# Mutating a nanobody against a carboxymuconolactone decarboxylase-like protein

The target is a carboxymuconolactone decarboxylase-like domain-containing protein from Bacillota.

Target sequence: MNRESHTTTEQHLGRYKKGVGTYEEKMPAFSRTYNEFTDQCFKDGALSKKQKHLMALGMSVYAQDEYCIIYHTKGCVDHGASEEELLETIAVATAFGSGAAFSQGATLVQEAFGEFAKELQ

Starting nanobody, numbered sequentially rather than by an antibody scheme: QLQLVESGGGLVQPGGSLRLSCEASGFTISDDIMGWYRQAPGKQRELVAFIRPAGSANYADSVKGRFTISRDNAKNTVYLQMNSLRPEDTAIYYCAAERLRILSYEEYWGKGTPVTVSS

In silico complex, binder last:
């Protein structure tokens, strides 16, 4: 019976936001330092922010880290990545991670993309 | 100090227009989802519009076709153009910035600017 439910993507994103917010409140210097470090990793340079999020998405799929998959799928959409770009990223990750990477890409990534992208207009 | 400062609110006749501005200081908005929210007396705060870093926007059904959100990253400012205003648009309008980072979730809110639509 599916009367009303949040999607897996919404549940993961909500838990992630709450978890990192709580950790930051308790460990502000650590969180600030780590976020400054990752800001340097993802700022525009020879590769755009979009391209960096696509790279990180592929690594997240390979690593089987569902929270990072959600995080970087959102980053991809926020920075204008197309569905085709995400599908090719999944394909590259699958070359390294075989069926394990593909199943994450085929399910969680595609679901998250559809949800984040459909917020247009 | 990190701030969002709204301006451009006021009293306007039904059918009129207003342009709200929100300037950020102490941080750069270029990577943030920027949004406008509103809260009428006795009601819950509701999303009016948001705009992604890449420029795509989303609108509440009640304002589609009448309101336009835009951003000017060079001026560190987000705008809400409100056309064809109705009495039910009367509210305090808040600018907000949302940034989800690997080890933080950051929300910044302005103090709000009042908008009154009445004869």

Every structure and outcome here comes from a computational prediction, and nothing has been measured in the lab.

## CDR2 and the middle of CDR3

The first variant combines p.Arg52Gly, p.Ala57Gly and p.Asn58Ser in CDR2, and it scores below its parent, the starting nanobody. In the parent, Arg52 forms a salt bridge with target Glu119 and a hydrogen bond to the backbone of target Phe116. Binder Asn58 rests against the same glutamate, while Ala57 has no consistent partner. The model cannot place the variant with confidence, perhaps because it loses the arginine and gains two flexible glycines.

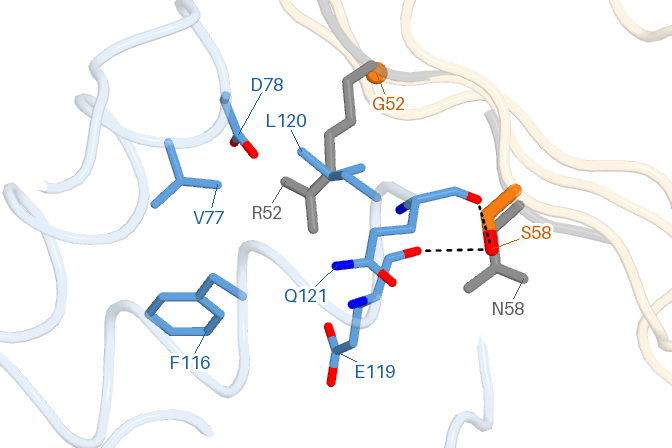
The mutations p.Arg52Gly and p.Asn58Ser near target Phe116 and Glu119, with old side chains in gray, new ones in orange and target residues in blue. The close-ups each come from a single predicted structure, whose polar contacts are dashed; the discussion ignores those that don't recur across predictions.

With p.Arg52Tyr, p.Arg101Gly and p.Leu103Phe, the nanobody is predicted to bind more weakly. Besides Arg52, this replaces two CDR3 residues: Arg101, which pairs with target Asp39, and Leu103, which lies against Phe30, Ser31 and Tyr34 on a target helix. No reliable complex emerges to show which change matters.

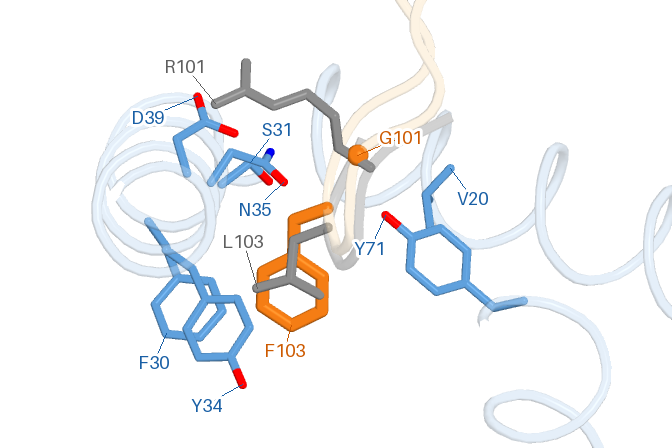
The mutations p.Leu103Phe and p.Arg101Gly beside target Phe30, Tyr34 and Asp39.

Pairing p.Leu103Ile with p.Ser104Arg is predicted to impair binding. The parent's small Ser104 touches target Glu24 and hydrogen bonds to target Asn35. Arginine may be too large there, or isoleucine's branch near the backbone may fit the leucine site poorly, but the variant's position is too uncertain to tell.

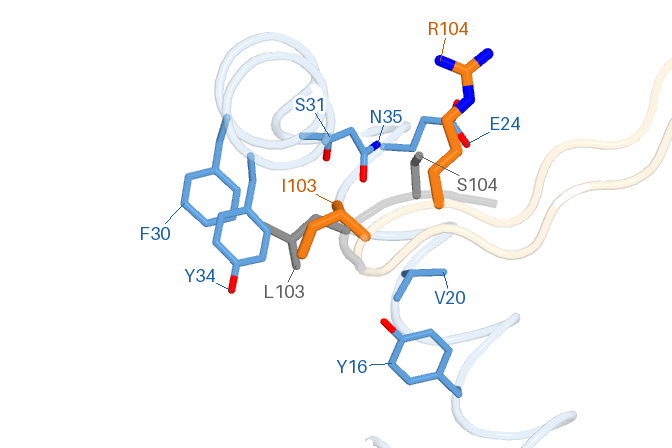
The mutations p.Leu103Ile and p.Ser104Arg with target Glu24, Phe30, Tyr34 and Asn35.

On its own, p.Arg101Gly scores about level with the parent. Glycine gives up the salt bridge to target Asp39 and nearly all contact with target Asn35. Meanwhile, the backbone of binder Ile102 gains a hydrogen bond to that asparagine, and binder Asn58 reaches target Leu120. Arg101 thus looks dispensable, which points to position 52 or 103 as the second variant's problem. The starting nanobody remains the parent.

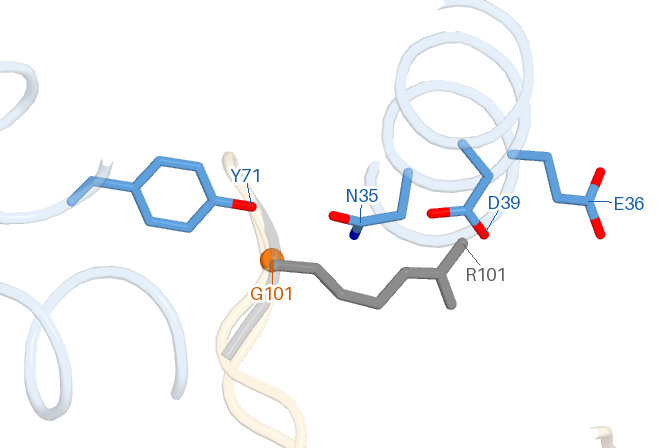
The mutation p.Arg101Gly near target Asn35, Asp39 and Tyr71.

## The target's aromatic patch and charged side chains

A variant carrying p.Asp31Ser and p.Ile102Phe is predicted to bind more tightly and becomes the parent. In CDR1, Ser31 replaces a salt bridge to target Lys49 with a hydrogen bond. In CDR3, Phe102 keeps isoleucine's contacts with target Tyr34, Thr38 and Tyr71 and extends to Phe42 and His72. The larger ring plausibly fills this aromatic patch more completely.

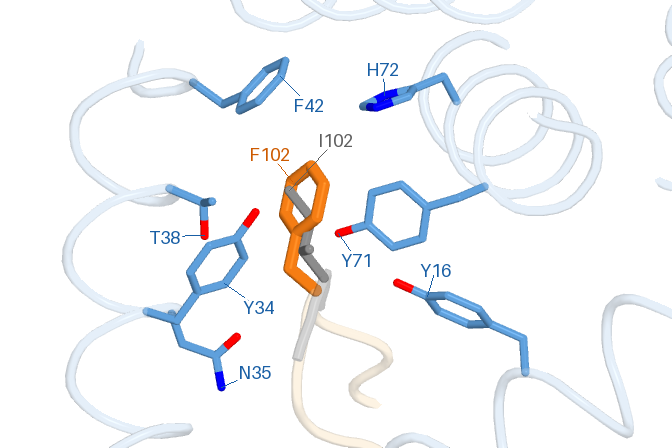
The mutation p.Ile102Phe among target Tyr34, Phe42, Tyr71 and His72.

When p.Asn58Asp, p.Phe102Ile and p.Glu106Leu are made together, the modelled interface deteriorates. There is no dependable structure, so only the parent offers clues. The variant loses the ring at 102 and puts a negative charge at 58, next to target Glu119. Removing binder Glu106 should ease repulsion from target Glu24, but any such benefit appears to be outweighed.

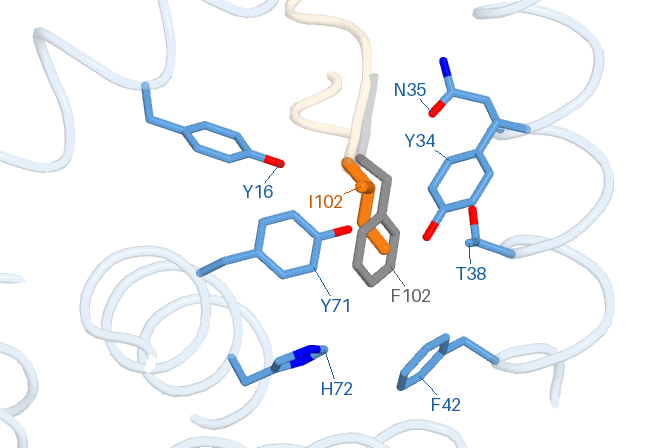
The mutation p.Phe102Ile with target Tyr34, Phe42, Tyr71 and His72.

The single reversion p.Ser31Asp leaves predicted binding essentially unchanged, and the parent keeps serine. Aspartate recovers its salt bridge to target Lys49, yet serine's hydrogen bond seems to serve equally well. Because this variant differs from the start only by Phe102, it assigns the earlier gain to that ring.

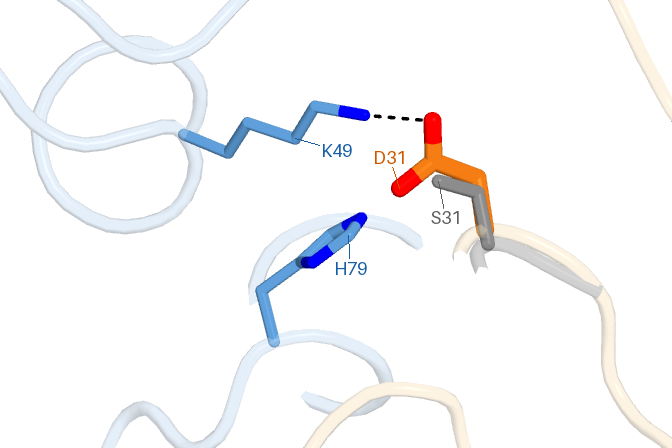
The mutation p.Ser31Asp beside target Lys49 and His79.

Combining p.Ser31Asp with p.Glu106Arg scores above the parent, and both mutations carry forward. Asp31 again pairs with target Lys49, but that alone made no difference, so the gain most likely comes from Arg106. This CDR3 position previously held a negative charge close to target Glu24 and now forms a salt bridge with it. Binder Arg101 loses its hold on target Asn35 and Asp39, another sign that it contributes little.

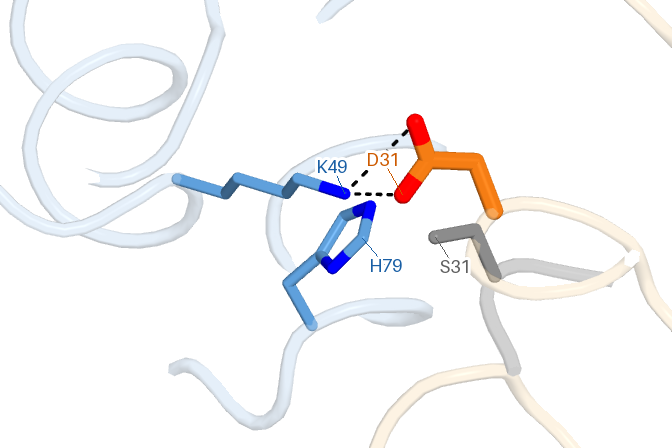
The mutation p.Ser31Asp, drawn with target Lys49 and His79.

## CDR3 and its neighbouring loops along the target helices

With p.Asp32Tyr, p.Arg101Tyr and p.Leu103Met, the modelled interface improves, giving a new parent. Tyr32 in CDR1 has no stable target contact, Tyr101 settles against target Asn35, and Met103 occupies leucine's place on target Phe30, Ser31 and Tyr34. Elsewhere, binder Arg99 gains a salt bridge to target Asp39, binder Glu98 loses one to target Lys17, and some packing on target Lys49 and Lys74 disappears. These mixed changes do not single out any one mutation.

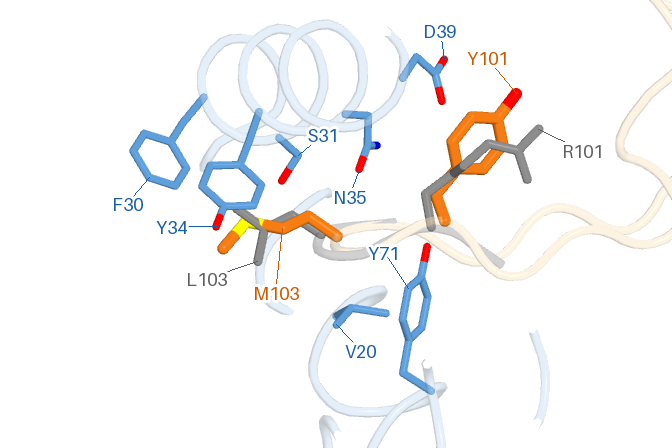
The mutations p.Leu103Met and p.Arg101Tyr along target Phe30, Tyr34 and Asn35.

Next, p.Arg52Gly with p.Leu100Glu makes the nanobody far less likely to bind, by the model, which finds no convincing arrangement for the complex. In the parent, Arg52 lies across target Val77 and Asp78 and bonds to the target's Phe116 backbone, while Leu100 sits against target Tyr16 and Tyr71. Glycine removes the first side chain entirely, and glutamate would probably pay a price for shedding water beside two aromatic rings.

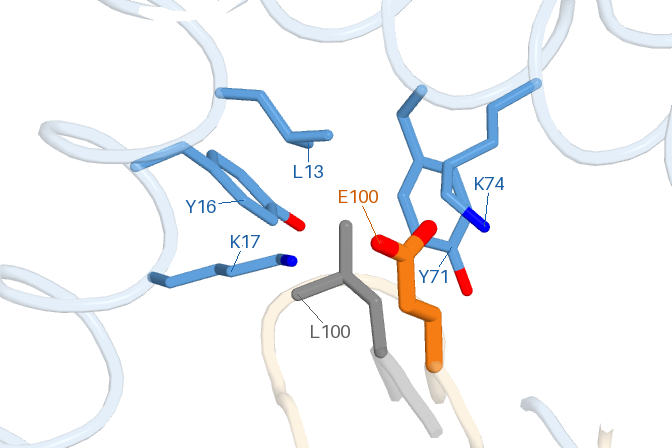
The mutation p.Leu100Glu near target Tyr16, Lys17, Tyr71 and Lys74.

The combination of p.Asp31Gln, p.Tyr101Ser and p.Met103Asn scores far below the parent. Gln31 still hydrogen bonds to target Lys49, but Ser101 only grazes the surface. Asn103 adds a hydrogen bond to target Asn35 while losing target Phe30. Its neighbours also let go, Phe102 of target Tyr34 and Ser104 of its bond to target Glu24. Since positions 31 and 101 have tolerated small residues, the likeliest cause is a polar amide in the hydrophobic site at 103.

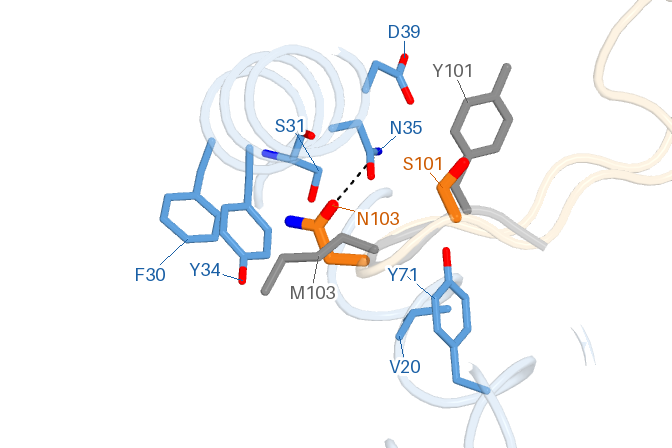
The mutations p.Met103Asn and p.Tyr101Ser with target Phe30, Tyr34 and Asn35.

A variant with p.Ala54Leu and p.Arg99Lys is predicted to bind much more weakly. Ala54 in CDR2 sits close enough for a backbone-to-backbone hydrogen bond with target Asp78. Leucine still touches target His79 but loses that bond, possibly because its bulk holds the loop away. In CDR3, Lys99 keeps arginine's charge but not its salt bridge to target Asp39, which may need the longer reach and forked tip of arginine. Either loss could matter.

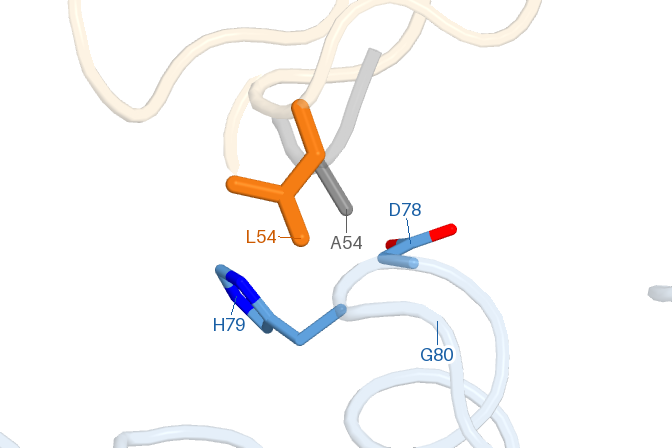
The mutation p.Ala54Leu beside target Asp78, His79 and Gly80.

Together, p.Asp31Tyr, p.Pro53Ser and p.Phe102Tyr are predicted to impair binding. Tyr31 touches target Lys49 without pairing with its charge. Ser53 hardly reaches target Asp78 and His79, where the proline ring rested, and binder Ile33 also loses that aspartate. Tyr102 stays in the aromatic patch, exchanging target Cys68 for His72. Looser CDR1 and CDR2 contacts could explain the result, although a cost from the new hydroxyl at 102 remains possible.

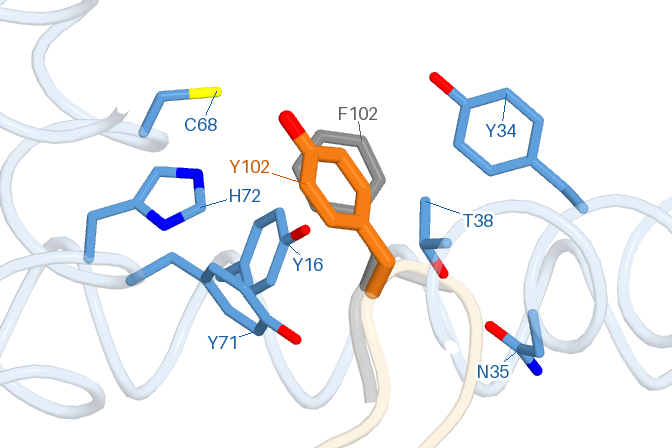
The mutation p.Phe102Tyr among target Tyr34, Cys68, Tyr71 and His72.

The lone CDR1 mutation p.Ile33Trp makes binding more likely, by the model, and joins the parent. Local contacts do not explain this: isoleucine touches target Asp78, whereas tryptophan has no consistent partner. Elsewhere, binder Asn58 gains a hydrogen bond to the backbone of target Leu120, the binder's Leu100 backbone bonds to target Tyr71, and Glu98 regains its salt bridge to target Lys17. The large ring may act indirectly, by adjusting how the loops sit.

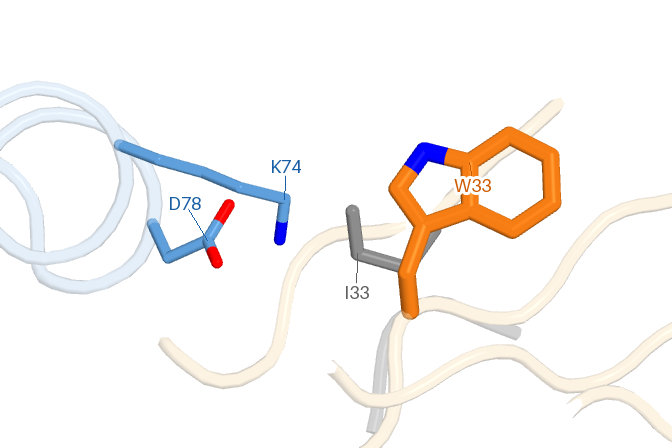
The mutation p.Ile33Trp near target Lys74 and Asp78.

Changing CDR3 through p.Leu100Phe, p.Tyr101Gly and p.Met103Phe gives a variant that scores below the parent. Phe100 reaches target Leu13, Lys17 and Lys74 but leaves Tyr16. Gly101 makes only glancing contact, Phe103 loses target Ser31, and binder Ser104 no longer bonds to target Glu24. The rigid rings may suit these sites less well than aliphatic chains, even where they touch more residues.

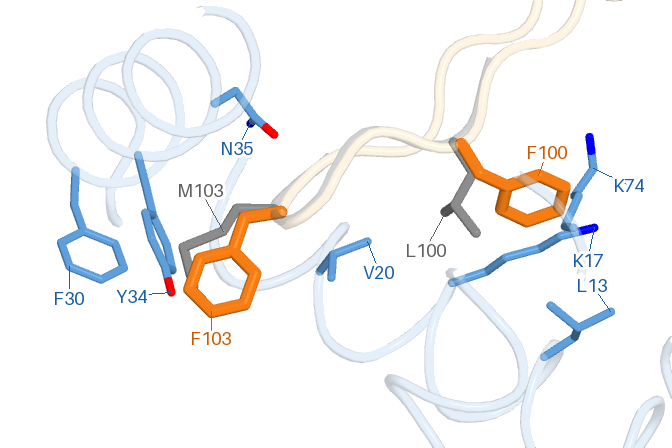
The mutations p.Met103Phe and p.Leu100Phe with target Leu13, Lys17, Phe30 and Tyr34.

## The target's C-terminal tail and the helical surface

With p.Phe50Val and p.Asn58Lys in CDR2, the modelled interface deteriorates sharply. The smaller valine loses phenylalanine's contact with target Leu120. Lys58 bonds to the target backbone at Lys118 instead of Leu120, and the binder's framework residue Asp61 releases target Gln121. New contacts between binder Trp33 and target Asp78 do not compensate, suggesting that the seating of the tail matters.

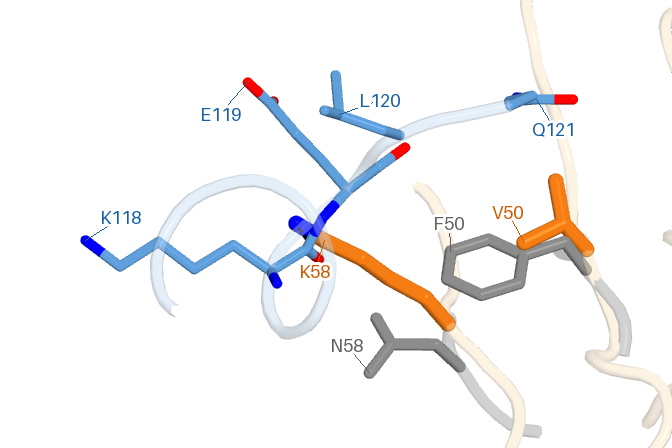
The mutations p.Asn58Lys and p.Phe50Val beside target Lys118, Glu119, Leu120 and Gln121.

A variant bearing p.Asp31Phe, p.Pro53Leu and p.Glu98Leu is predicted to bind far more weakly. It removes the acidic partners of target Lys49 and Lys17, along with the proline that rests on target Asp78 and His79. Hydrophobic side chains cannot replace salt bridges, but without a trustworthy model of this complex, that explanation stays tentative.

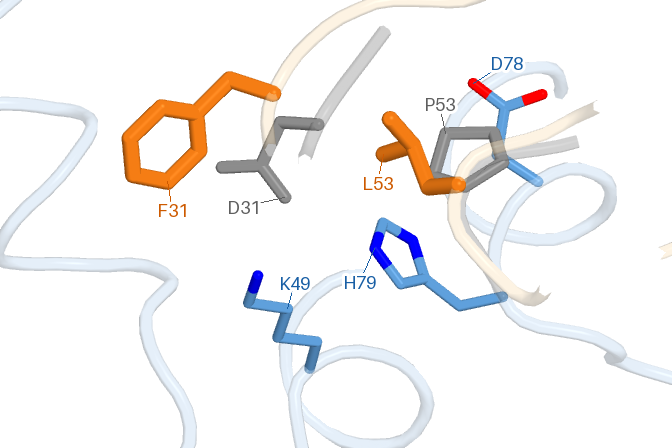
The mutations p.Asp31Phe and p.Pro53Leu near target Lys49, Asp78 and His79.

The pair p.Phe50Asp and p.Phe102Met scores far below the parent. Asp50 loses target Leu120, binder Asn58 and Asp61 lose their hydrogen bonds to the tail, and binder Arg52 comes off target Val77. Met102 retains target Tyr34, Thr38 and Tyr71 but, like the original isoleucine, misses Phe42 and His72. Both lost rings probably contribute, though their shares cannot be separated.

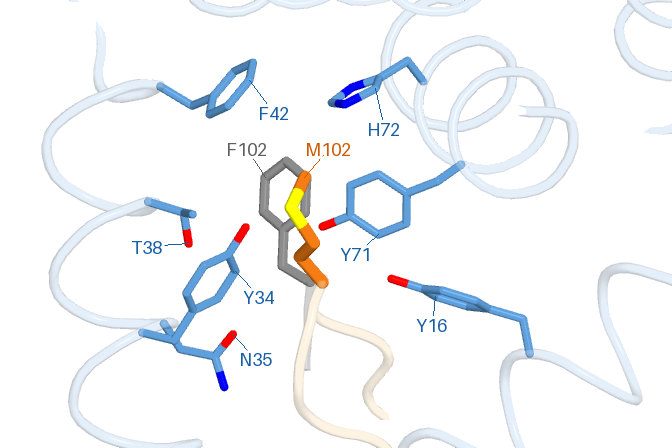
The mutation p.Phe102Met among target Tyr34, Phe42, Tyr71 and His72.

## The whole interface

The best design is the parent established by p.Ile33Trp, and it scores far above the start. It carries p.Asp32Tyr, p.Ile33Trp, p.Arg101Tyr, p.Ile102Phe, p.Leu103Met and p.Glu106Arg.

Final sequence: QLQLVESGGGLVQPGGSLRLSCEASGFTISDYWMGWYRQAPGKQRELVAFIRPAGSANYADSVKGRFTISRDNAKNTVYLQMNSLRPEDTAIYYCAAERLYFMSYREYWGKGTPVTVSS

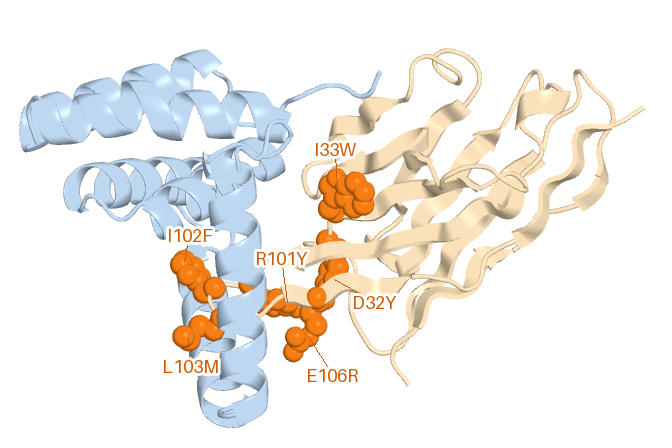
The final complex, with the target in pale blue, the binder in pale orange and side chains that differ from the start as orange spheres.

Against this target, the predictions favor a hydrophobic centre in CDR3. The clearest case is Phe102, in the patch formed by target Tyr34, Thr38, Phe42, Tyr71 and His72. On either side, the preferred designs have leucine at binder position 100 and methionine or leucine at 103. Variants with polar or aromatic residues at those two sites score lower, though always alongside other mutations.

Around that centre, the model favors Arg106 opposite target Glu24, and tryptophan at binder position 33 for reasons that seem indirect. Binder position 31 accepts aspartate or serine facing target Lys49, and position 101 can do without its original arginine.

The remaining evidence comes from combined mutations. It favors keeping binder Phe50, Arg52 and Asn58 against the target's C-terminal end, compact Pro53 and Ala54 against target Asp78 and His79, and Glu98 and Arg99 opposite target Lys17 and Asp39. By these predictions, the changes to avoid are shrinking the anchoring side chains, putting charge on hydrophobic contacts, and adding bulk where the two backbones meet.